Student: The target is an ABM domain-containing protein from Bradyrhizobium.

Target sequence: MNVYVSVTGFRPHRGITRLVRFWWHTLRAVRQARAASGNLRVALRPVNGIYHTLTVWTDEASMRAYVKSGAHRRAMIGFRDLGAGKTLGFVSDAEPSWDIAYARWQREARDV

Starting binder: MTFEEVKEKLKKFEEAAEKGSPNPLDKFVDVSEAAEDYVKSSKDGAKSARQLMKIFYPAKERAKKAGNELAFKLALSGYVFAKIYLKEAQ

Folding the sequences together gives this model.
């Protein structure tokens, strides 16, 4: 069974206010992703000041529906004021390890 | 959401942060939702914000003393959220 994998990395701008806004928005997005139809996994991994979100879905359509949702859409608008991000999506025949997903993100992710 | 429910969720977060398991970030998602619902549903927003500051401040200090940087940043975010809300409610 194939899954759809989305990996996002976000570097927040400096400042305590931006950091707080980033966490408050990110926590809501994580909760919404976990509750979304078709979601199989959500993981958050900080690496060298970049906060990565790994989400795994039963199919790409489920991930895209989540991305278009109001809460995620609102968070993305707020993120432009808070920092910079890159994202990568791909189909996989199994849930990847974090190391595999991170390596692919480093090579292939595009600006959001 | 009641203040007691926020305190219960904060305790669960702190327990997870101390043990390193289960995922402390997930537990703090519960705290953040409960805290925001509490202050927004309160008839006295300034009072409720001050109550939140009184529990988040010691929580961040405990995490700092334990050397738990992630837990410190999360609890600090709760404290700052409450402080900003208090400023806006006055």
């Amino acid at each position: 069974m194939n899954v759809y994998v989305s990996v996002t990395g976000f570097r927040p701008h400096r400042g305590i206010t931006r950091l707080v806004r980033f966490w408050w928005h990110t926590l809501r997005a994580v909760r919404q992703a976990r509750a979304a139809s078709g979601n199989l996994r959500v993981a958050l991994r900080p690496v060298n000041g970049i906060y990565h979100t790994l989400t795994v879905w039963t199919d790409e359509a489920s991930m895209r529906a989540y991305v278009k949702s109001g809460a995620h859409r609102r968070a993305m608008i707020g993120f432009r004021d808070l920092g910079a991000g890159k994202t990568l999506g791909f189909v996989s025949d199994a849930e990847p390890s974090w190391d595999i997903a991170y390596a692919r993100w480093q090579r292939e992710a595009r600006d959001v | 959401m009641t203040f007691e429910e926020v305190k219960e969720k904060l305790k669960k977060f702190e327990e997870a942060a101390e043990k390193g398991s289960p995922n402390p970030l997930d537990k703090f998602v519960d705290v953040s939702e409960a805290a925001e619902d509490y202050v927004k549903s309160s008839k006295d927003g300034a009072k409720s914000a001050r109550q939140l500051m009184k529990i988040f401040y010691p929580a961040k200090e405990r995490a700092k003393k334990a050397g738990n940087e992630l837990a410190f940043k999360l609890a600090l975010s709760g404290y700052v959220f409450a402080k900003i809300y208090l400023k806006e409610a006055q």

All structures and binding outcomes here are computed predictions, not measurements.

Is the F28R variant worth synthesizing if my goal is tighter binding?

Tutor: No, it is predicted to bind worse. F28, on the binder's second helix, rests against target L27, and with arginine there is no reliable bound pose. A positive charge may be unwelcome near this arginine-rich target face. The start remains the running best.

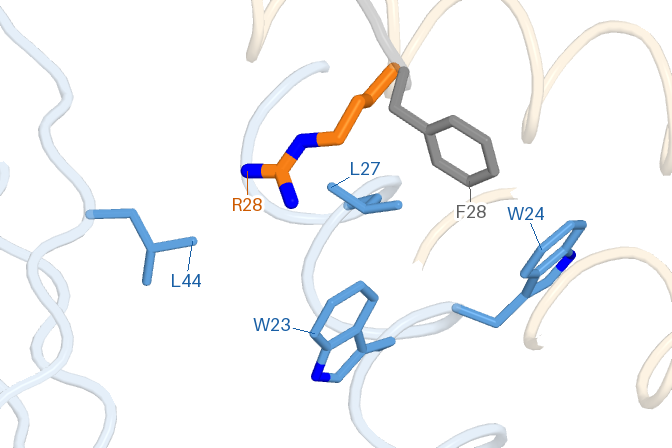
F28R near target W23, W24, L27 and L44, with the old side chain gray, the new one orange and target residues blue. Here and below, any dashes link polar atoms that lie close in one sampled model; the text follows the consensus of the predictions, so the two can differ.

Student: Imagine a version that differs only by E33N. How would its affinity compare?

Tutor: Its predicted affinity is lower. E33, also on the second helix, lies against target R31, while the asparagine variant cannot be placed with confidence. Asparagine is shorter and uncharged, so it plausibly loses both reach and attraction to that arginine.

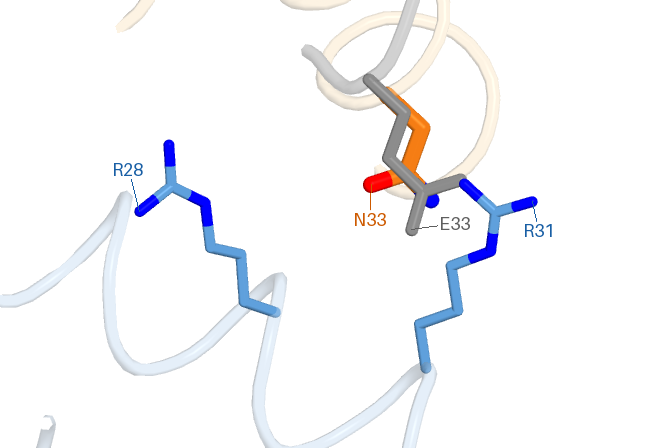
E33N with target R28 and R31.

Student: True or false: E36R makes the binder weaker.

Tutor: False; predicted binding barely shifts. On the second helix, a salt bridge to target R28 gives way to two neighboring positive charges. The pose moves, however, and new contacts, including a hydrogen bond from binder S77 to target W24, may offset the losses.

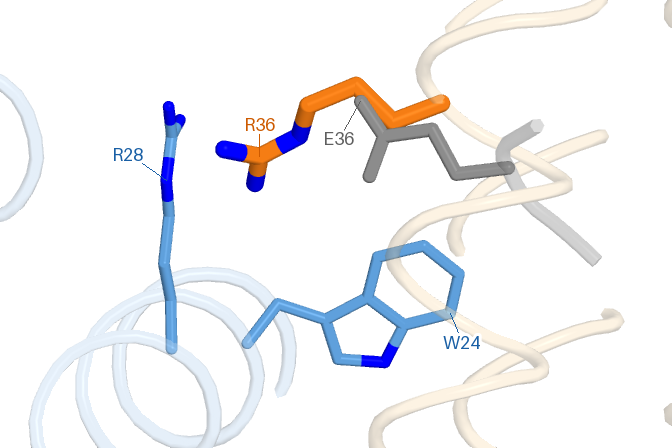
E36R with target W24 and R28.

Student: Would S32Q strengthen the binder's grip?

Tutor: No, modelled binding stays roughly where it was. Glutamine keeps this second-helix position against target W24 and L27 and adds hydrogen bonding to the target backbone. That may only repay the cost of taking a polar group out of water.

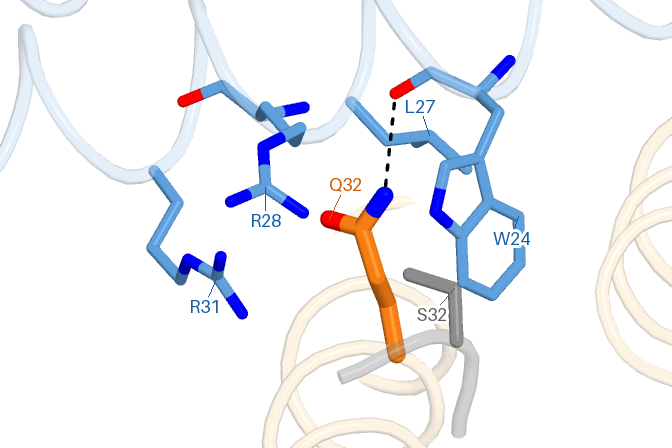
S32Q with target W24, L27, R28 and R31.

Student: Would the S77T variant outcompete the running best?

Tutor: Yes, the prediction is that it would. S77, on the fourth helix, only grazes target V20 and W24, whereas threonine settles against both and against W23. Its extra methyl group probably fills out this hydrophobic patch. Binder K73 also gains a hydrogen bond to target Y51, though binder L25 and V29 lose some packing. S77T is carried forward.

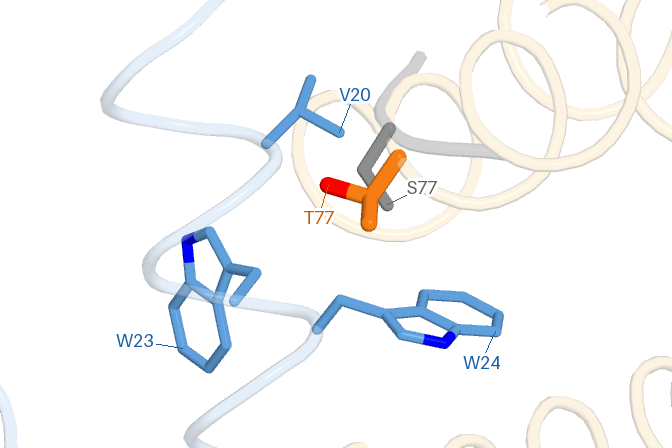
S77T with target V20, W23 and W24.

Student: Does the binder bind better with E33M?

Tutor: Yes, far better in the prediction. Glutamate forms a salt bridge with target R31. Methionine gives that up but lies across target L27, V30 and R31, with a backbone hydrogen bond to R31. A nonpolar chain seems to suit this surface, which would also fit the poor showing of short, polar asparagine.

The pose shifts too, bringing binder N23 and L25 to target R45 while binder F28 and V29 lose contacts, so the gain may not all be local. E33M joins the running best.

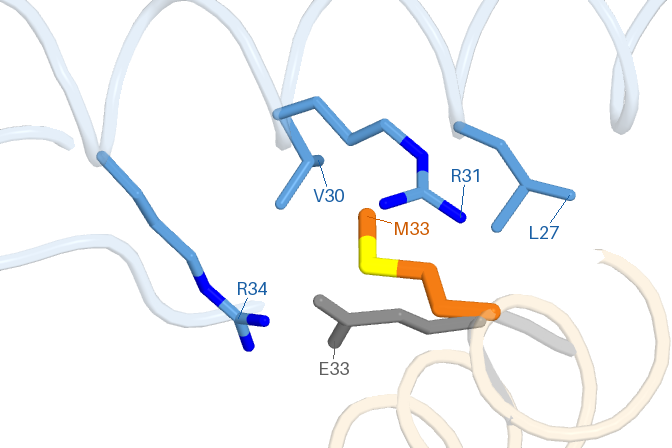
E33M with target L27, V30, R31 and R34, the old binder laid onto the new pose.

Student: Is M33L worth making for tighter binding?

Tutor: Probably not; predicted binding looks unchanged. Leucine no longer reaches target V30 but holds on to L27, R31 and the backbone hydrogen bond, which appears to be enough. Methionine stays.

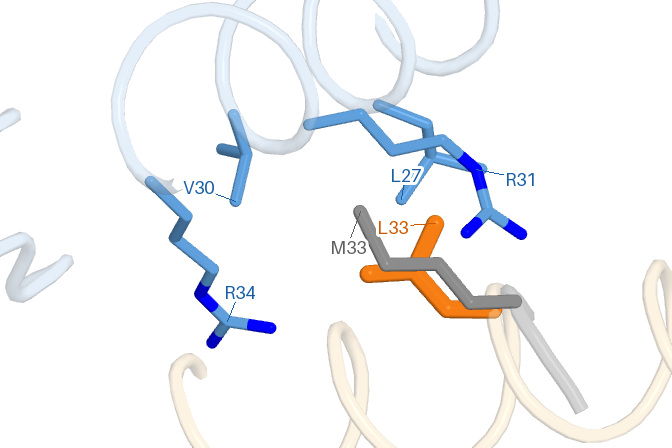
M33L with target L27, V30, R31 and R34.

Student: Suppose the only mutation in the next step is L70K. How would affinity compare?

Tutor: It is expected to be lower. L70, on the fourth helix, sits against target P46 and Y51, while lysine finds no lasting contact. Hydrogen bonds from binder N23 to target R45 and binder S32 to target W23 also disappear. The proline and tyrosine rings probably prefer a nonpolar partner, and leucine is kept.

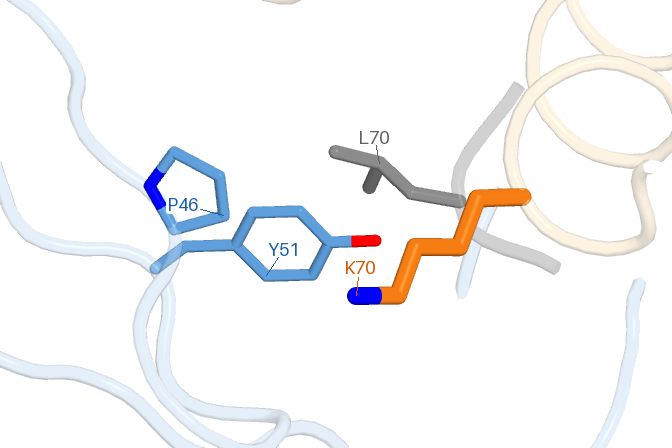
L70K with target P46 and Y51.

Student: True or false: I84M weakens binding.

Tutor: False; computed binding hardly moves. I84, on the fourth helix, has no stable contact with the target, and methionine merely brushes target V20. The position seems too peripheral for this swap to matter.

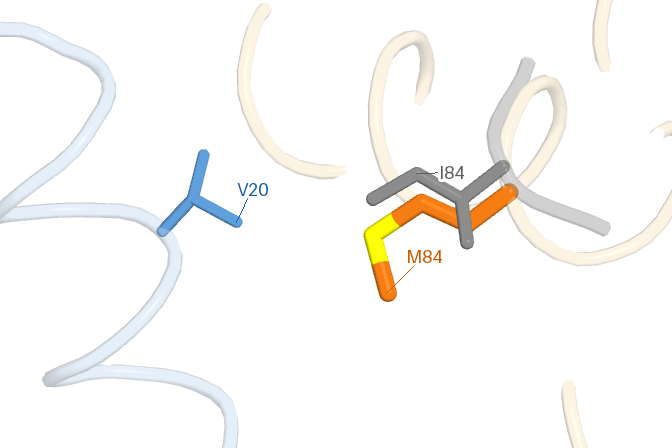
I84M with target V20.

Student: Would L76E tighten the grip?

Tutor: No, the predicted grip is much the same. Leucine and glutamate both lean on target I16 from the fourth helix. Glutamate's carbon stem can presumably supply that contact while its charge stays in water.

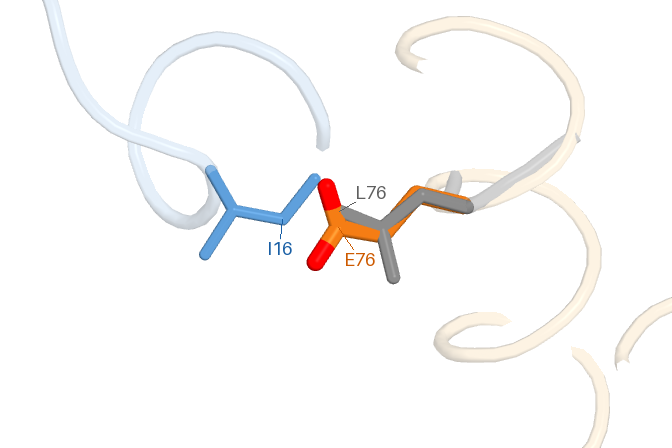
L76E with target I16.

Student: Would the P24I variant beat the running best to the target?

Tutor: Yes, plausibly, as it is predicted to bind better. Binder P24, early in the second helix, makes no consistent contact, but isoleucine reaches target P46. The added nonpolar contact may outweigh the loss of binder N23's hydrogen bond to target R45, and replacing proline could also free the backbone. P24I is carried forward.

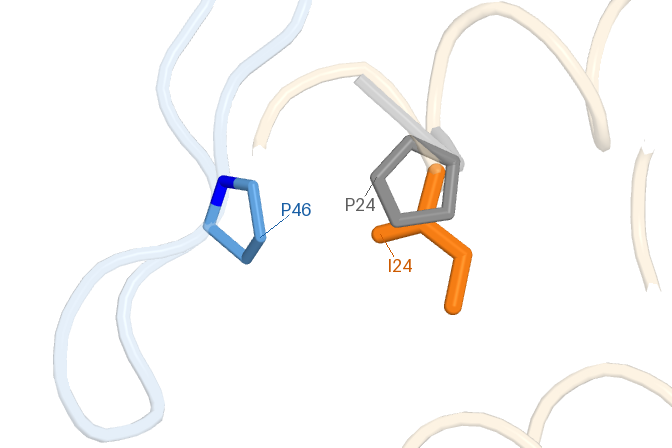
P24I with target P46.

Student: Is binding better with E36Q?

Tutor: No, it is predicted to be about the same. Binder E36 now forms salt bridges with target R28 and R31, and glutamine offers just a hydrogen bond to R31. Among other rearrangements, binder L74 and Y85 meet target W23 and W24 respectively, which may compensate. As with E36R, the negative charge looks dispensable.

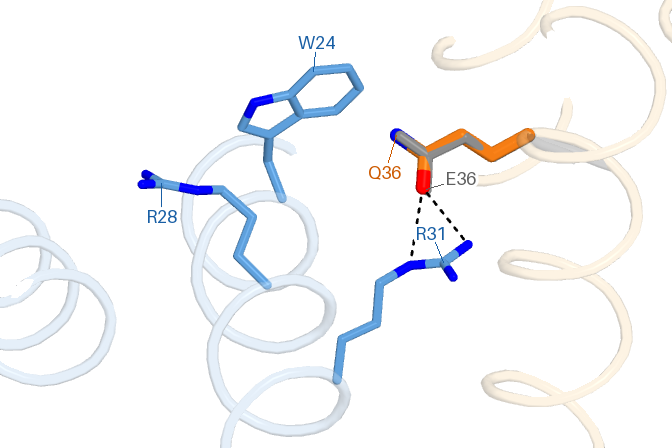
E36Q with target W24, R28 and R31.

Student: If I want tighter binding, should I synthesize L76M?

Tutor: Probably not; modelled binding looks unchanged. Methionine touches target I16 just as leucine does. Since glutamate manages that too, this contact seems to ask little of the side chain's chemistry.

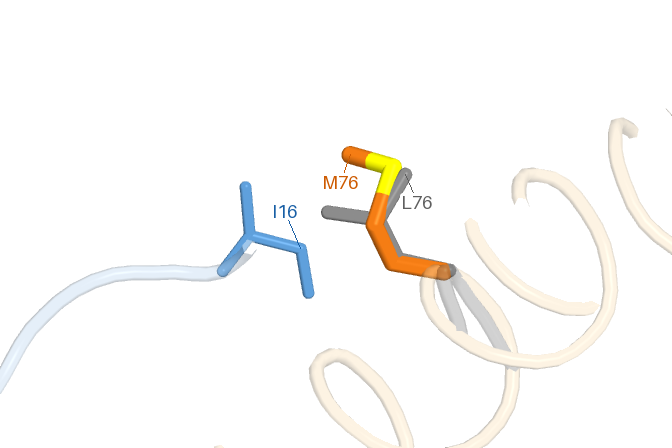
L76M with target I16.

Student: Picture the running best with only I24V changed. Where would its affinity fall?

Tutor: At a comparable level, by prediction. Valine is a carbon shorter than isoleucine yet still meets target P46, so either branched, nonpolar side chain appears to serve. Isoleucine stays.

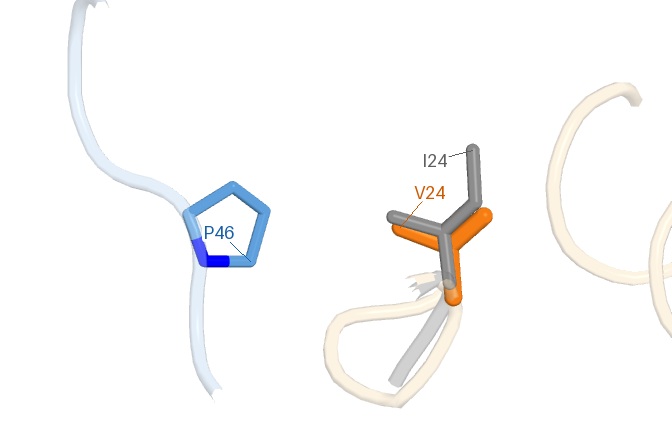
I24V with target P46.

Student: True or false: L74V makes it a weaker binder.

Tutor: False; expected binding barely changes. L74, on the fourth helix, skims target Y51, while valine rests on target W23. Meanwhile binder V29 and S32 lose their contacts with that tryptophan and binder I24 leaves target P46, so gains and losses may cancel.

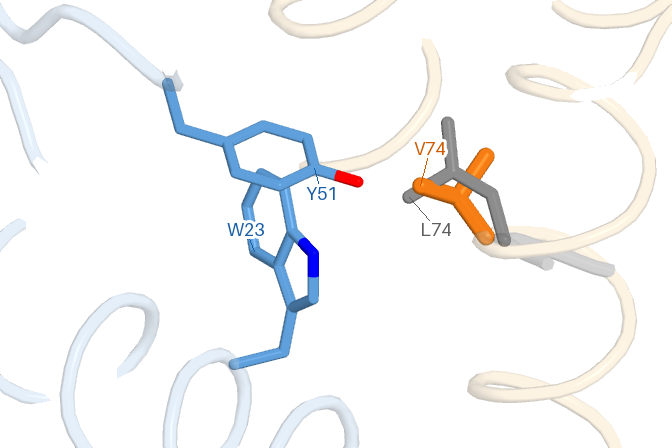
L74V with target W23 and Y51.

Student: Would F28D strengthen its hold on the target?

Tutor: No, the predicted hold stays about where it was. In this pose binder F28 lies against target W23, and aspartate replaces that packing with a hydrogen bond to the same residue. An aromatic ring is apparently not essential here. The contrast with F28R may reflect the sign of the charge, but that step uses an earlier binder in a different pose.

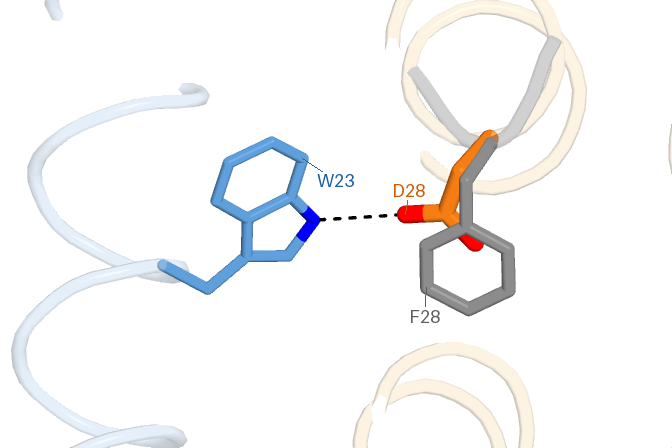
F28D with target W23.

Student: Would the E36D variant outcompete the running best?

Tutor: Plausibly not; they are modelled as evenly matched. The shorter aspartate keeps the salt bridge to target R31 and loses the one to target R28, again suggesting that this pairing adds little.

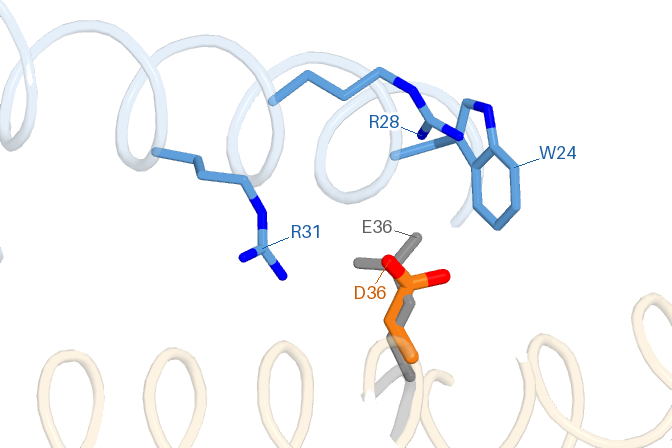
E36D with target W24, R28 and R31.

Student: Does M33L improve binding now that the binder carries I24?

Tutor: No, the prediction is again about the same. Leucine covers target L27 and R31 but lacks methionine's contact with target V30 and, this time, the backbone hydrogen bond. Binder V29 picks up target V30, perhaps making up part of the difference.

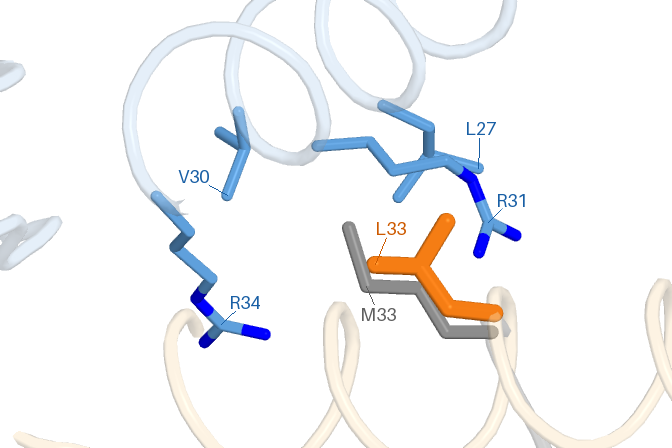
M33L with target L27, V30, R31 and R34.

Student: Is K27V worth synthesizing for a tighter binder?

Tutor: Probably not; computed binding looks unchanged. Neither lysine nor valine at this second-helix position keeps in touch with the target. Contacts elsewhere shuffle, with binder D26 meeting target A43 and binder F81 leaving target L27, to no evident net effect.

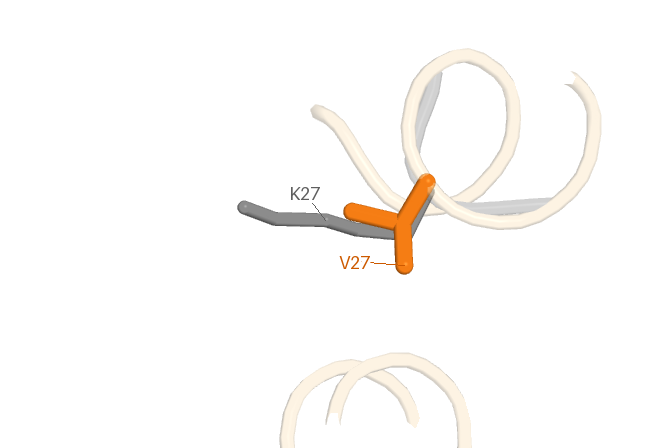
K27V, with no target residue near enough to be drawn.

Student: Which design comes out best overall?

Tutor: The one carrying P24I, E33M and S77T. It has a confidently modelled interface and is predicted to bind far better than the start.

Its sequence: MTFEEVKEKLKKFEEAAEKGSPNILDKFVDVSMAAEDYVKSSKDGAKSARQLMKIFYPAKERAKKAGNELAFKLALTGYVFAKIYLKEAQ

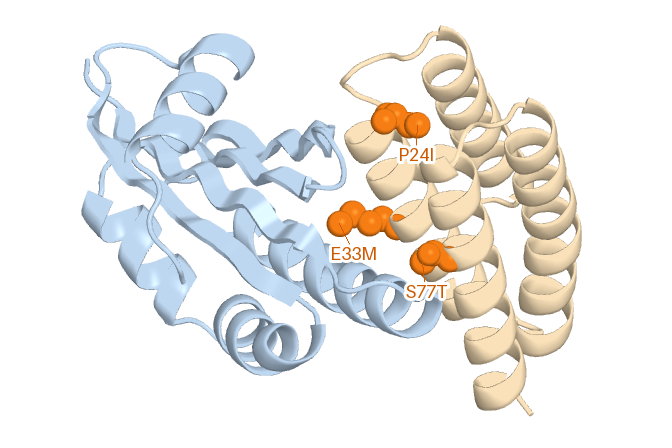
The whole final complex, with the target pale blue, the binder pale orange and the side chains that differ from the start as orange spheres.

Student: So what does this target want from a binder?

Tutor: The predictions favor nonpolar coverage from the binder's second and fourth helices. Position 33 does best with methionine or leucine against target L27 and R31. Position 77 prefers threonine to serine beside target V20 and W23. Around target P46, the favored residues are isoleucine or valine at binder position 24 and leucine at 70, which also meets target Y51.

Binder L25, V29, V80 and F81 add hydrophobic packing, and binder D26 and D37 pair with target R45 and R31 respectively, though no step varies those positions. Binder positions 32, 36, 74, 76 and 84 tolerate the mutations tried, and an extra hydrogen bond does not by itself promise a gain.

The predictions argue against lysine at 70 and, at least in the starting binder, arginine at 28 or asparagine at 33. They favor keeping the target's hydrophobic patches covered, even at the price of a salt bridge.